Mutations in a nanobody designed against CutA

The target is the divalent-cation tolerance protein CutA from bdelloid rotifers. Its site combines a strand surface bearing aromatic and charged side chains, a neighbouring loop with exposed backbone, and parts of nearby helices.

Target sequence: MSNNISSEYSACITTVSTDEIARKLARSLVESHLAACVNIIPNVQSIYEWKSKIHEDNEIILMIKTRHEYVPQLIEFVKKNHPYEIPELIELPIKNGNLDYLKWIDEIVKQKSST

Starting nanobody: DVQLVESGGGLVQAGGSLRVSCAASGRTSDLGSMGWFRQAPGKEREFVAAISLDRGKTYYADSVKGRFTISRDSAKNTVYLQMNSLKPEDTAVYYCAAGDSSRPSLVVYEADVDYWGQGTQVTVSS

Computed backbone of the complex, before any changes:
């Protein structure tokens, strides 16, 4: 049983097919302050079923660090800016972490509240 | 087999509007998305816009966001590109593109395109 500080932060996962899309989406998320950091993890092999066919593709994972409260907006943003018919976006709650890093996430994404 | 026929191209003054359309015929029940690419003289063909035929999701190139709108008429298997606030840089041959429903991505890259139209010329004069 740990404290609840980790429930305020999340690492979200989405997957794209090209470096161009990955960099564009990652940059847009950070510039809009929906995320404090986006890691771009290339060379991911994905095996999945789509429309009754098994696909094997090379993909790129974006790991998106932000506050839990911004995840609904993050989901909407990714859905509108992702070329896949049904883009992956899942939230992984951050259970624990370096408090200084987590507070840094706060400092970055608080700028989302308006300009 | 699927055939794509574009129409509605022409000459228009800068700042004006134009609507192009693409009618799909043949085995259209297997299509998942349709869209538009364009090619200006001396340049590579580039993505413009795409729409899912099933769910209606749209995706646009940055250069046309806010000015162009893609839509479809599901009863006729036709997609439209409404082009507003046209600039001379929009001058190109506009190609209709379609992709099979088995593809998870909309027709955003040429590798995602299974069928091409013959193109329609759009010319924007200053």
């Amino acid at each position: 049983m740990s404290n609840n500080i980790s429930s305020e932060y999340s690492a979200c996962i989405t997957t794209v097919s090209t470096d161009e899309i990955a960099r564009k989406l990652a940059r847009s998320l950070v510039e809009s302050h929906l995320a404090a950091c986006v890691n771009i993890i290339p060379n991911v092999q994905s095996i999945y079923e789509w429309k009754s066919k098994i696909h094997e593709d090379n993909e790129i994972i974006l790991m998106i660090k932000t506050r839990h409260e911004y995840v609904p907006q993050l989901i909407e943003f990714v859905k509108k800016n992702h070329p896949y018919e049904i883009p992956e976006l899942i939230e992984l709650p951050i259970k624990n972490g370096n408090l200084d890093y987590l507070k840094w996430i706060d400092e970055i994404v608080k700028q989302k509240s308006s300009t | 087999d699927v055939q794509l026929v574009e129409s509605g191209g022409g000459l228009v003054q800068a700042g004006g509007s134009l609507r192009v359309s693409c009618a799909a015929s043949g085995r259209t029940s297997d299509l998942g998305s349709m869209g538009w690419f364009r090619q200006a003289p001396g340049k590579e063909r580039e993505f413009v816009a795409a729409i899912s035929l099933d769910r209606g999701k749209t995706y646009y190139a940055d250069s046309v966001k806010g000015r162009f709108t893609i839509s479809r008429d599901s009863a006729k298997n036709t997609v439209y590109l409404q082009m507003n606030s046209l600039k001379p840089e929009d001058t190109a041959v506009y190609y209709c593109a379609a992709g099979d429903s088995s593809r998870p991505s909309l027709v955003v890259y040429e590798a995602d395109v299974d069928y091409w139209g013959q193109g329609t010329q759009v010319t924007v004069s200053s």

Both chains are numbered sequentially, without an antibody numbering scheme. All structures and effects on binding are computed, not measured, and may be mistaken. Each variant is compared with the parent sequence, the best design so far, and replaces it only if predicted affinity rises.

Variant 1. R55K with Y59W gives lower predicted affinity. In the parent's CDR2, Arg55 forms a salt bridge with target Glu85, and Tyr59 rests against target Asn81, His82 and Pro83. Lysine keeps the charge and tryptophan the aromatic character, yet the complex cannot be placed reliably, and either mutation could be responsible.

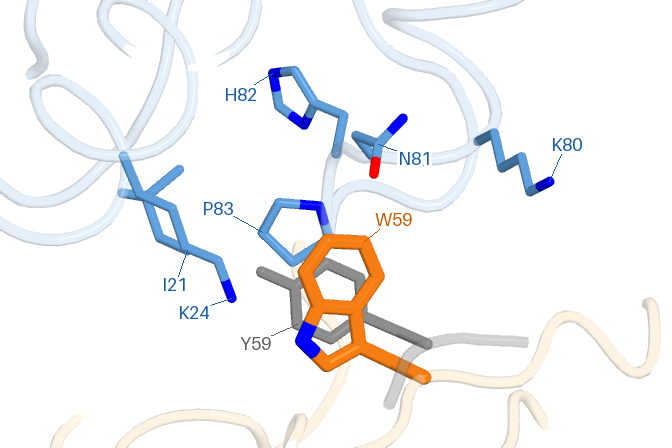
Y59W near target Asn81, His82 and Pro83, with the old side chain gray, the new one orange and target residues blue. Here and below, any dashes link polar atoms that lie close in one sampled model; the description keeps to bonds found in a majority of the models.

Variant 2. R103F, in CDR3, lowers predicted affinity. Arg103 hydrogen-bonds to target Trp50 through its backbone, which phenylalanine could also do in principle. The variant's binding geometry is uncertain, and the contacts do not explain the loss.

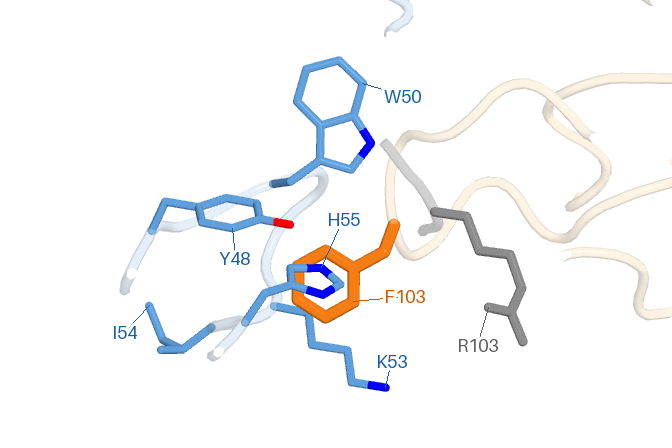
R103F overlaid on the parent's pose, near target Tyr48, Trp50 and His55.

Variant 3. With S102N, predicted affinity is essentially unchanged. This CDR3 position keeps its backbone hydrogen bond to target His55, and the asparagine also leans on target Lys53, to no evident benefit.

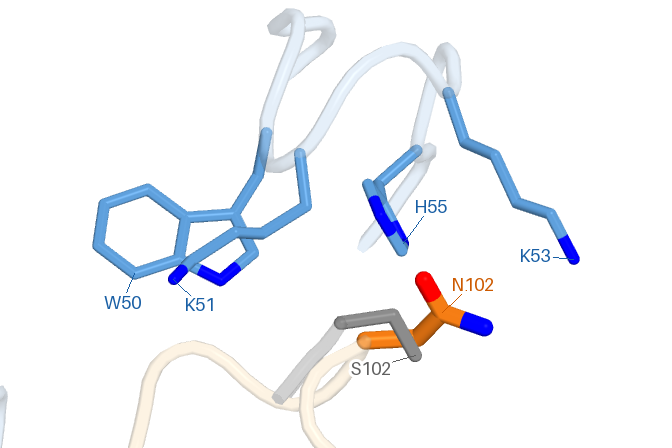
S102N beside target Trp50, Lys53 and His55.

Variant 4. S102W also leaves predicted affinity about level. Like asparagine, tryptophan keeps the backbone bond to target His55 and touches Lys53. The position appears to have room for a large ring, but bulk alone earns nothing.

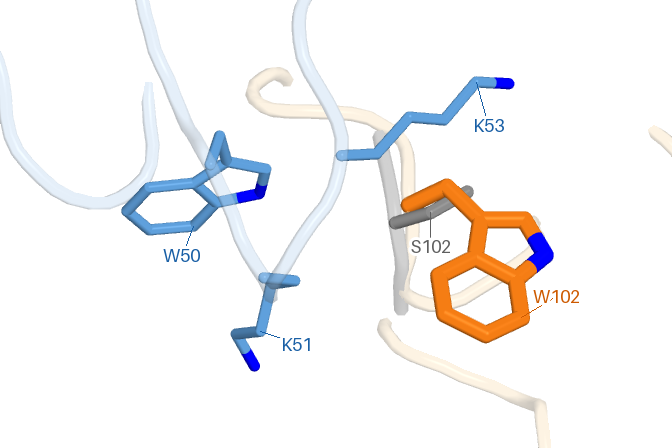
S102W beside target Trp50, Lys51 and Lys53.

Variant 5. P104R yields higher predicted affinity and becomes the parent sequence. Pro104, in CDR3, lies against target Tyr48 and Trp50 and shares a backbone hydrogen bond with Glu85. Arginine preserves these contacts, reaches target Tyr84 and forms salt bridges with target Asp57 and Glu59. Its long side chain probably suits the pocket because it can run along the aromatic rings and deliver a positive charge to the acids.

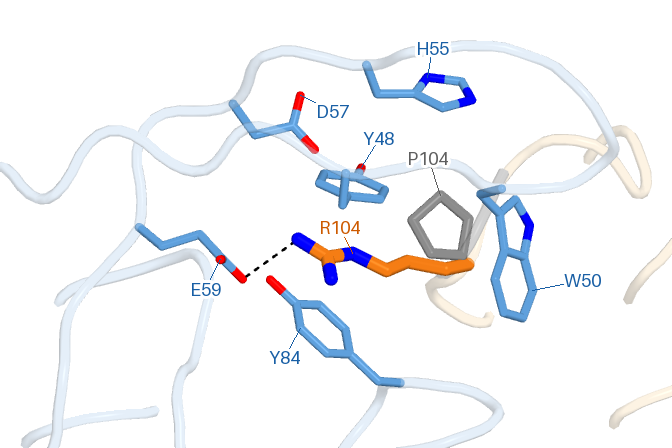
P104R among target Tyr48, Trp50, Asp57, Glu59 and Tyr84.

Variant 6. For S52P with R104A, predicted affinity is much lower. The parent's Ser52, in CDR2, hydrogen-bonds to target Glu85, and proline has no hydroxyl to do so. Alanine lacks the reach and charge of Arg104. Both losses plausibly matter, but no dependable model of the complex emerges.

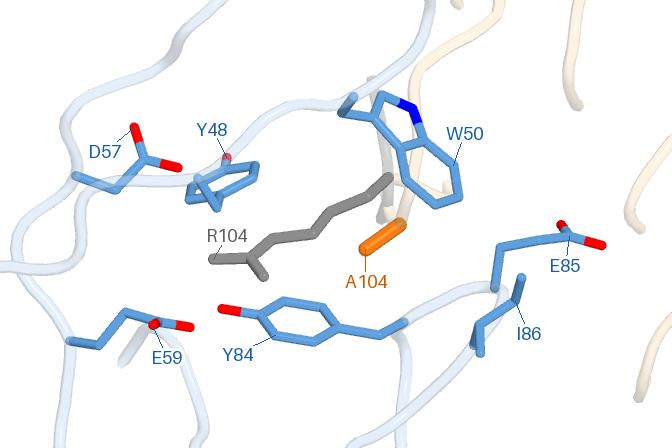
R104A overlaid on the parent's pose, near target Tyr48, Trp50, Asp57 and Glu59.

Variant 7. R55G and L106I together lower predicted affinity. Glycine cannot make Arg55's salt bridge to target Glu85. In CDR3, Leu106 bonds backbone to backbone with target Pro83, an arrangement that the β-branched isoleucine might disturb. Both explanations are tentative, since the variant's position on the target is unresolved.

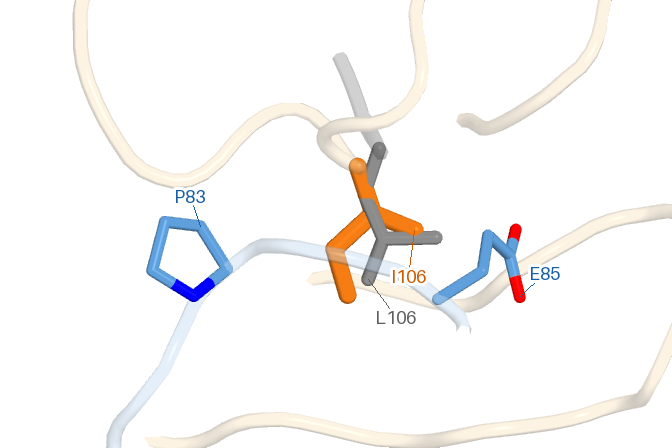
L106I near target Pro83 and Glu85.

Variant 8. S102Q with S105T raises predicted affinity, and both mutations are carried forward. In the current parent, Ser102 offers only a backbone bond to target Trp50. Glutamine lies along target Lys53 and His55 and hydrogen-bonds to His55 and the Lys51 backbone. Further along CDR3, Thr105 keeps serine's contact with target Tyr84 and adds a hydrogen bond to the Pro83 backbone. Either set of new bonds could account for the gain.

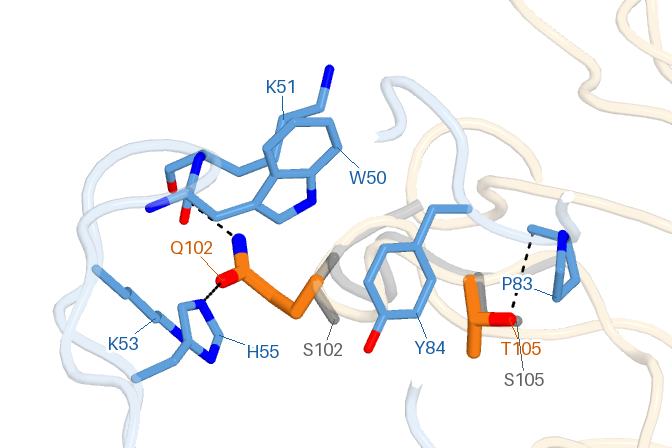
S102Q and S105T with target Lys51, Lys53, His55, Pro83 and Tyr84.

Variant 9. Under Y59S, predicted affinity is lower. Serine makes no lasting contact where the tyrosine ring covered target Asn81, His82 and Pro83. The nanobody's Lys65 also loses its hydrogen bond to target Asn81, and its Tyr109 lets go of target Thr18. The ring therefore seems to help seat the surrounding interface.

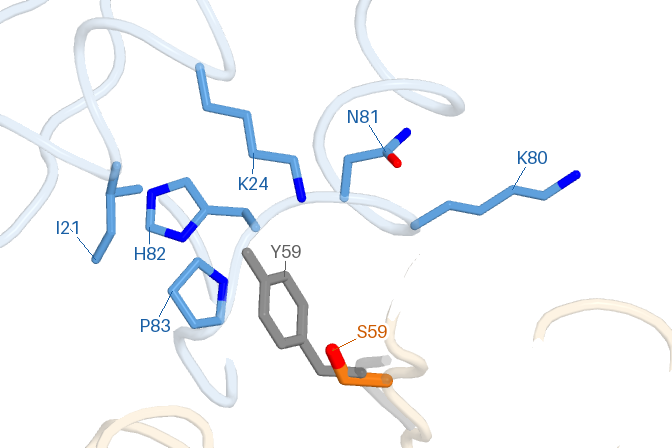
Y59S near target Asn81, His82 and Pro83.

Variant 10. Combining G99A and T105P makes predicted affinity much lower. CDR3 position 99 has no stable target contact as glycine or alanine. Pro105 still touches target Tyr84 but, having no hydrogen-bond donor, loses the bond to the Pro83 backbone. The nanobody's Arg104 also loses a hydrogen bond it had formed with target Tyr48. Either mutation could be straining the loop.

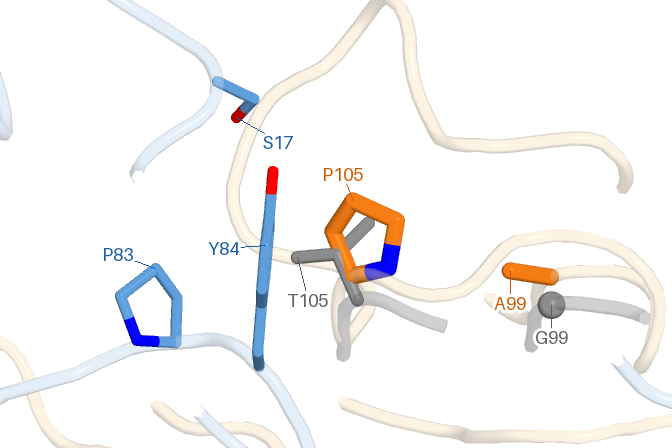
T105P and G99A, shown with target Ser17, Pro83 and Tyr84.

Variant 11. G32S with R104S sharply lowers predicted affinity. Gly32, in CDR1, does not steadily touch the target, whereas Arg104 engages target Tyr48, Trp50, Tyr84 and Glu59. Serine is short and uncharged, making position 104 the likelier cause, although the complex is too uncertain to exclude an effect of Ser32.

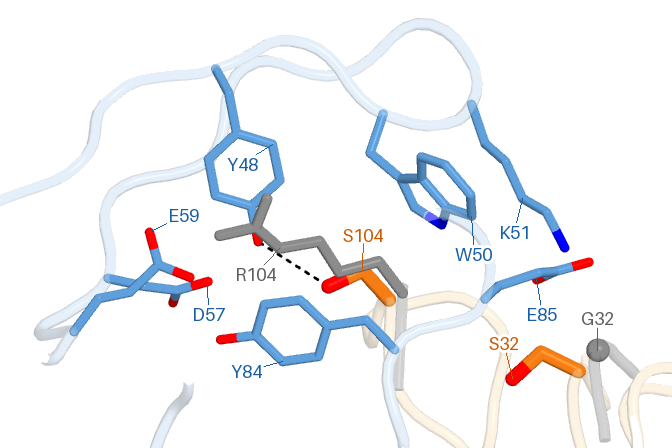
R104S and G32S, shown with target Tyr48, Trp50, Glu59 and Tyr84.

Variant 12. D54E with S101E has higher predicted affinity and becomes the parent sequence. Asp54, in CDR2, has no persistent target contact, but glutamate, one methylene longer, forms a salt bridge with target Lys51. In CDR3, Glu101 keeps serine's backbone bond to target Trp50. The salt bridge is the more visible explanation, though neither mutation is tested alone.

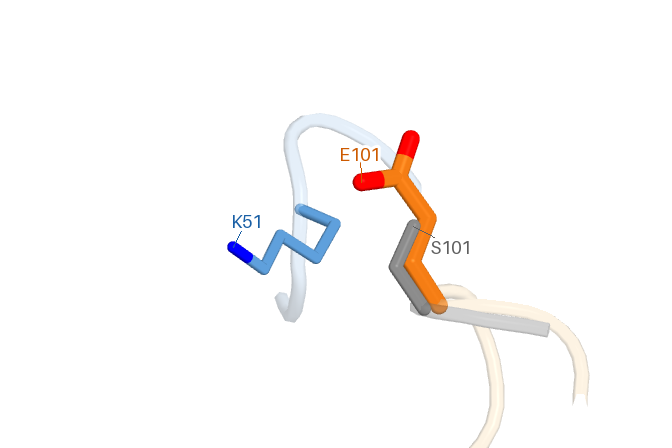
S101E near target Lys51.

Variant 13. E110A makes no appreciable difference to predicted affinity. Neither glutamate nor alanine at this CDR3 position engages the target, so the charge appears dispensable.

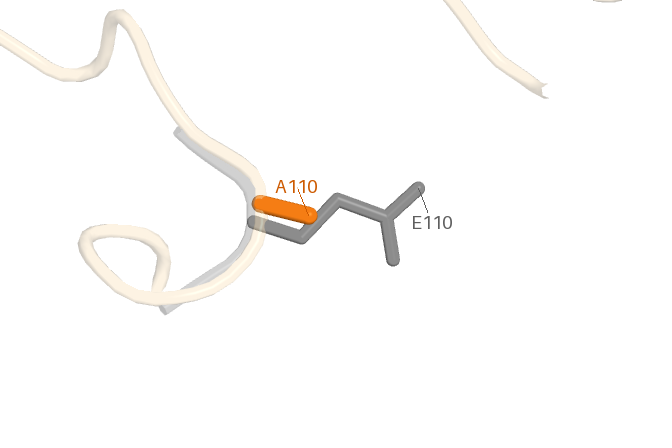
E110A, with no target residue close enough to draw.

Variant 14. After S29F, predicted affinity stays about the same. This CDR1 position is away from the target, and phenylalanine finds no more to contact than serine does.

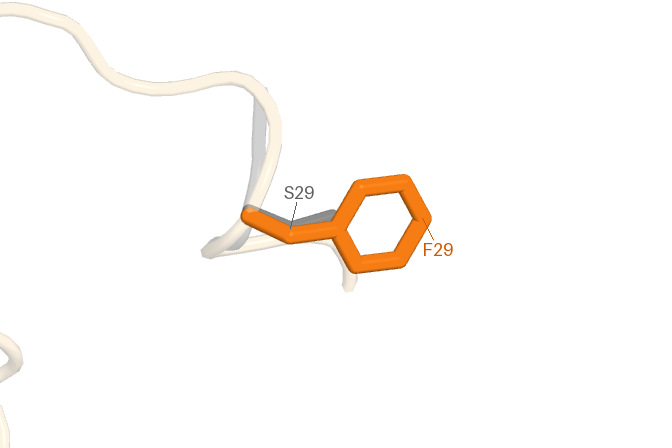
S29F, with no target residue near enough to show.

Variant 15. Q102H with R104E has much lower predicted affinity. The mutations replace the glutamine that bonds to target Lys51 and His55 and reverse the charge that pairs with target Glu59. Repulsion between the acids is plausible, but no reliable bound arrangement is found, and histidine may share the blame.

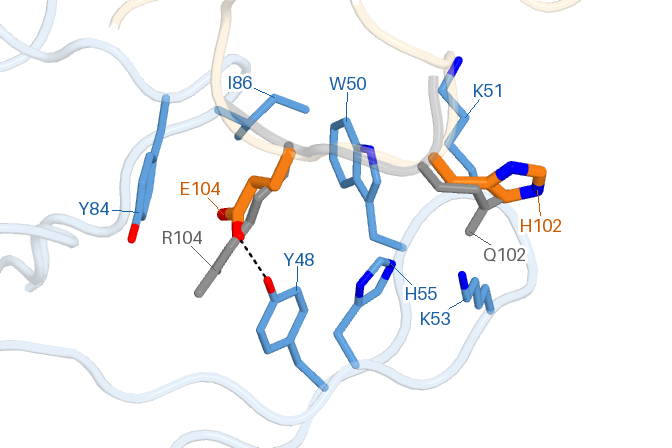
R104E and Q102H near target Tyr48, Trp50, Lys51 and His55.

Variant 16. With Q102N alone, predicted affinity is far lower. Asparagine only grazes target Trp50, Lys51, Lys53 and His55, and glutamine's hydrogen bonds disappear. Elsewhere, nanobody Leu106 and Tyr109 lose packing against target Glu85 and Glu20, respectively, while Arg55 regains contact with Glu85. Since asparagine merely matched serine in variant 3, glutamine's extra length probably lets its amide reach partners that the shorter residues miss.

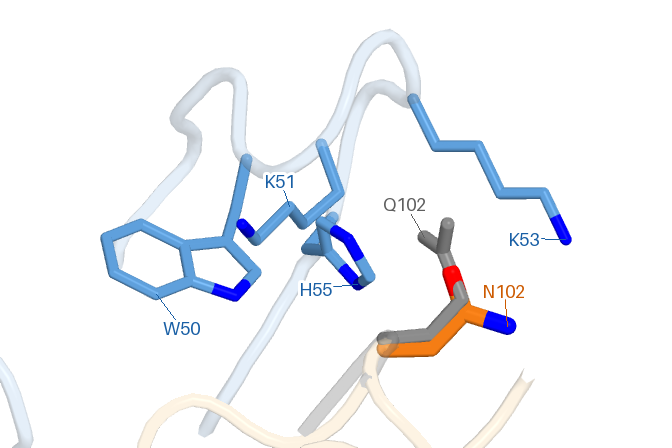
Q102N beside target Trp50, Lys51, Lys53 and His55.

Variant 17. K57V and Y59M bring a large fall in predicted affinity. In CDR2, Lys57 hydrogen-bonds to the backbone of target Lys79, His82 and Tyr84, whereas valine only brushes Glu85. Met59 retains tyrosine's packing partners, which points to the lysine as the greater loss without proving it. Nanobody Lys65, Thr105 and Tyr109 also lose hydrogen bonds, and added packing of Ser52 and Arg55 on target Glu85 does not compensate.

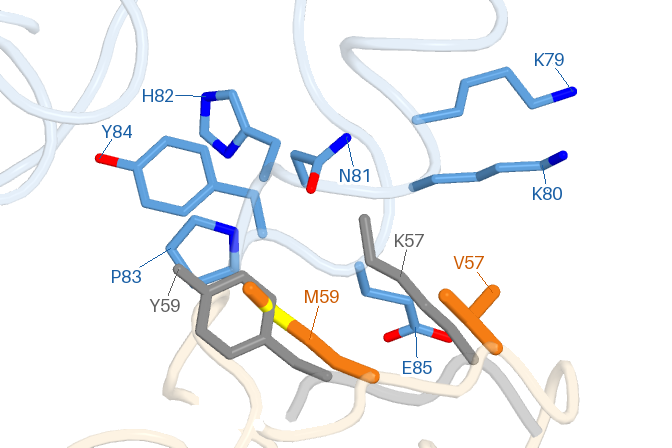
Y59M and K57V along target Lys79, Asn81, His82, Pro83 and Tyr84.

Variant 18. Y109D with E110A leaves predicted affinity roughly unchanged, so the parent stands. In CDR3, Tyr109 hydrogen-bonds to target Thr18 and Glu20 and rests on Ile21. Aspartate gives up these contacts and sits near the like-charged Glu20, while position 110 remains out of contact. The contacts do not explain why this costs so little.

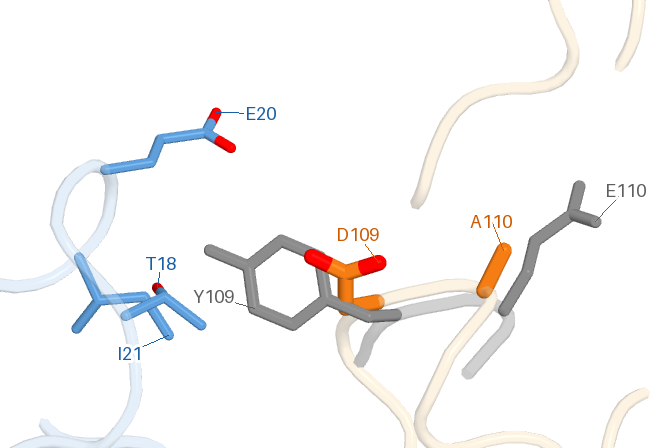
Y109D and E110A, shown with target Thr18, Glu20 and Ile21.

The best design is variant 12, which carries D54E, S101E, S102Q, P104R and S105T. Its interface is modelled with confidence, and its predicted affinity is much higher than that of the starting nanobody.

Final sequence: DVQLVESGGGLVQAGGSLRVSCAASGRTSDLGSMGWFRQAPGKEREFVAAISLERGKTYYADSVKGRFTISRDSAKNTVYLQMNSLKPEDTAVYYCAAGDEQRRTLVVYEADVDYWGQGTQVTVSS

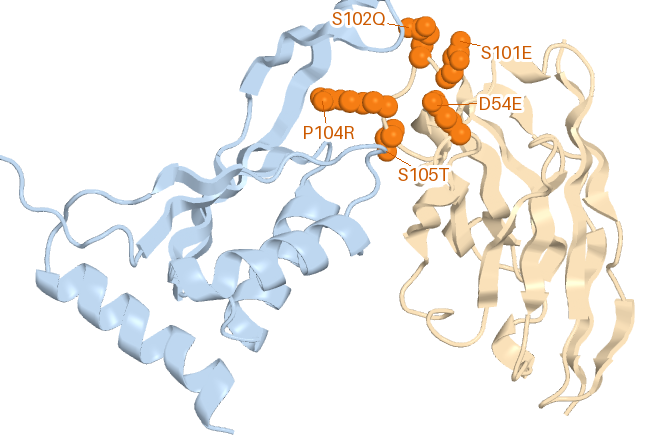
The final complex, with the target pale blue, the nanobody pale orange and side chains that differ from the start as orange spheres.

The predictions favor a nanobody that grips both the target's strand surface and its neighbouring loop. The clearest preferences are arginine at 104, spanning target Tyr48, Trp50 and Tyr84 to reach Glu59, and glutamine at 102, long enough to bond with target Lys51 and His55. Along the loop, they favor a large side chain such as tyrosine at 59 over target Pro83. Evidence from paired mutations also supports Lys57 and Thr105 as donors to the target backbone, Glu54 opposite target Lys51, and keeping Ser52, Arg55 and Leu106 near target Glu85.

The changes to avoid are shortening the side chain at 59 or 102 and, less certainly, placing small or acidic residues at 104, valine at 57, or proline at 52 or 105. Phenylalanine at 103 is also disfavored. Nanobody positions 29 and 110 tolerate the substitutions tried, as apparently does 109 despite its contacts with the target.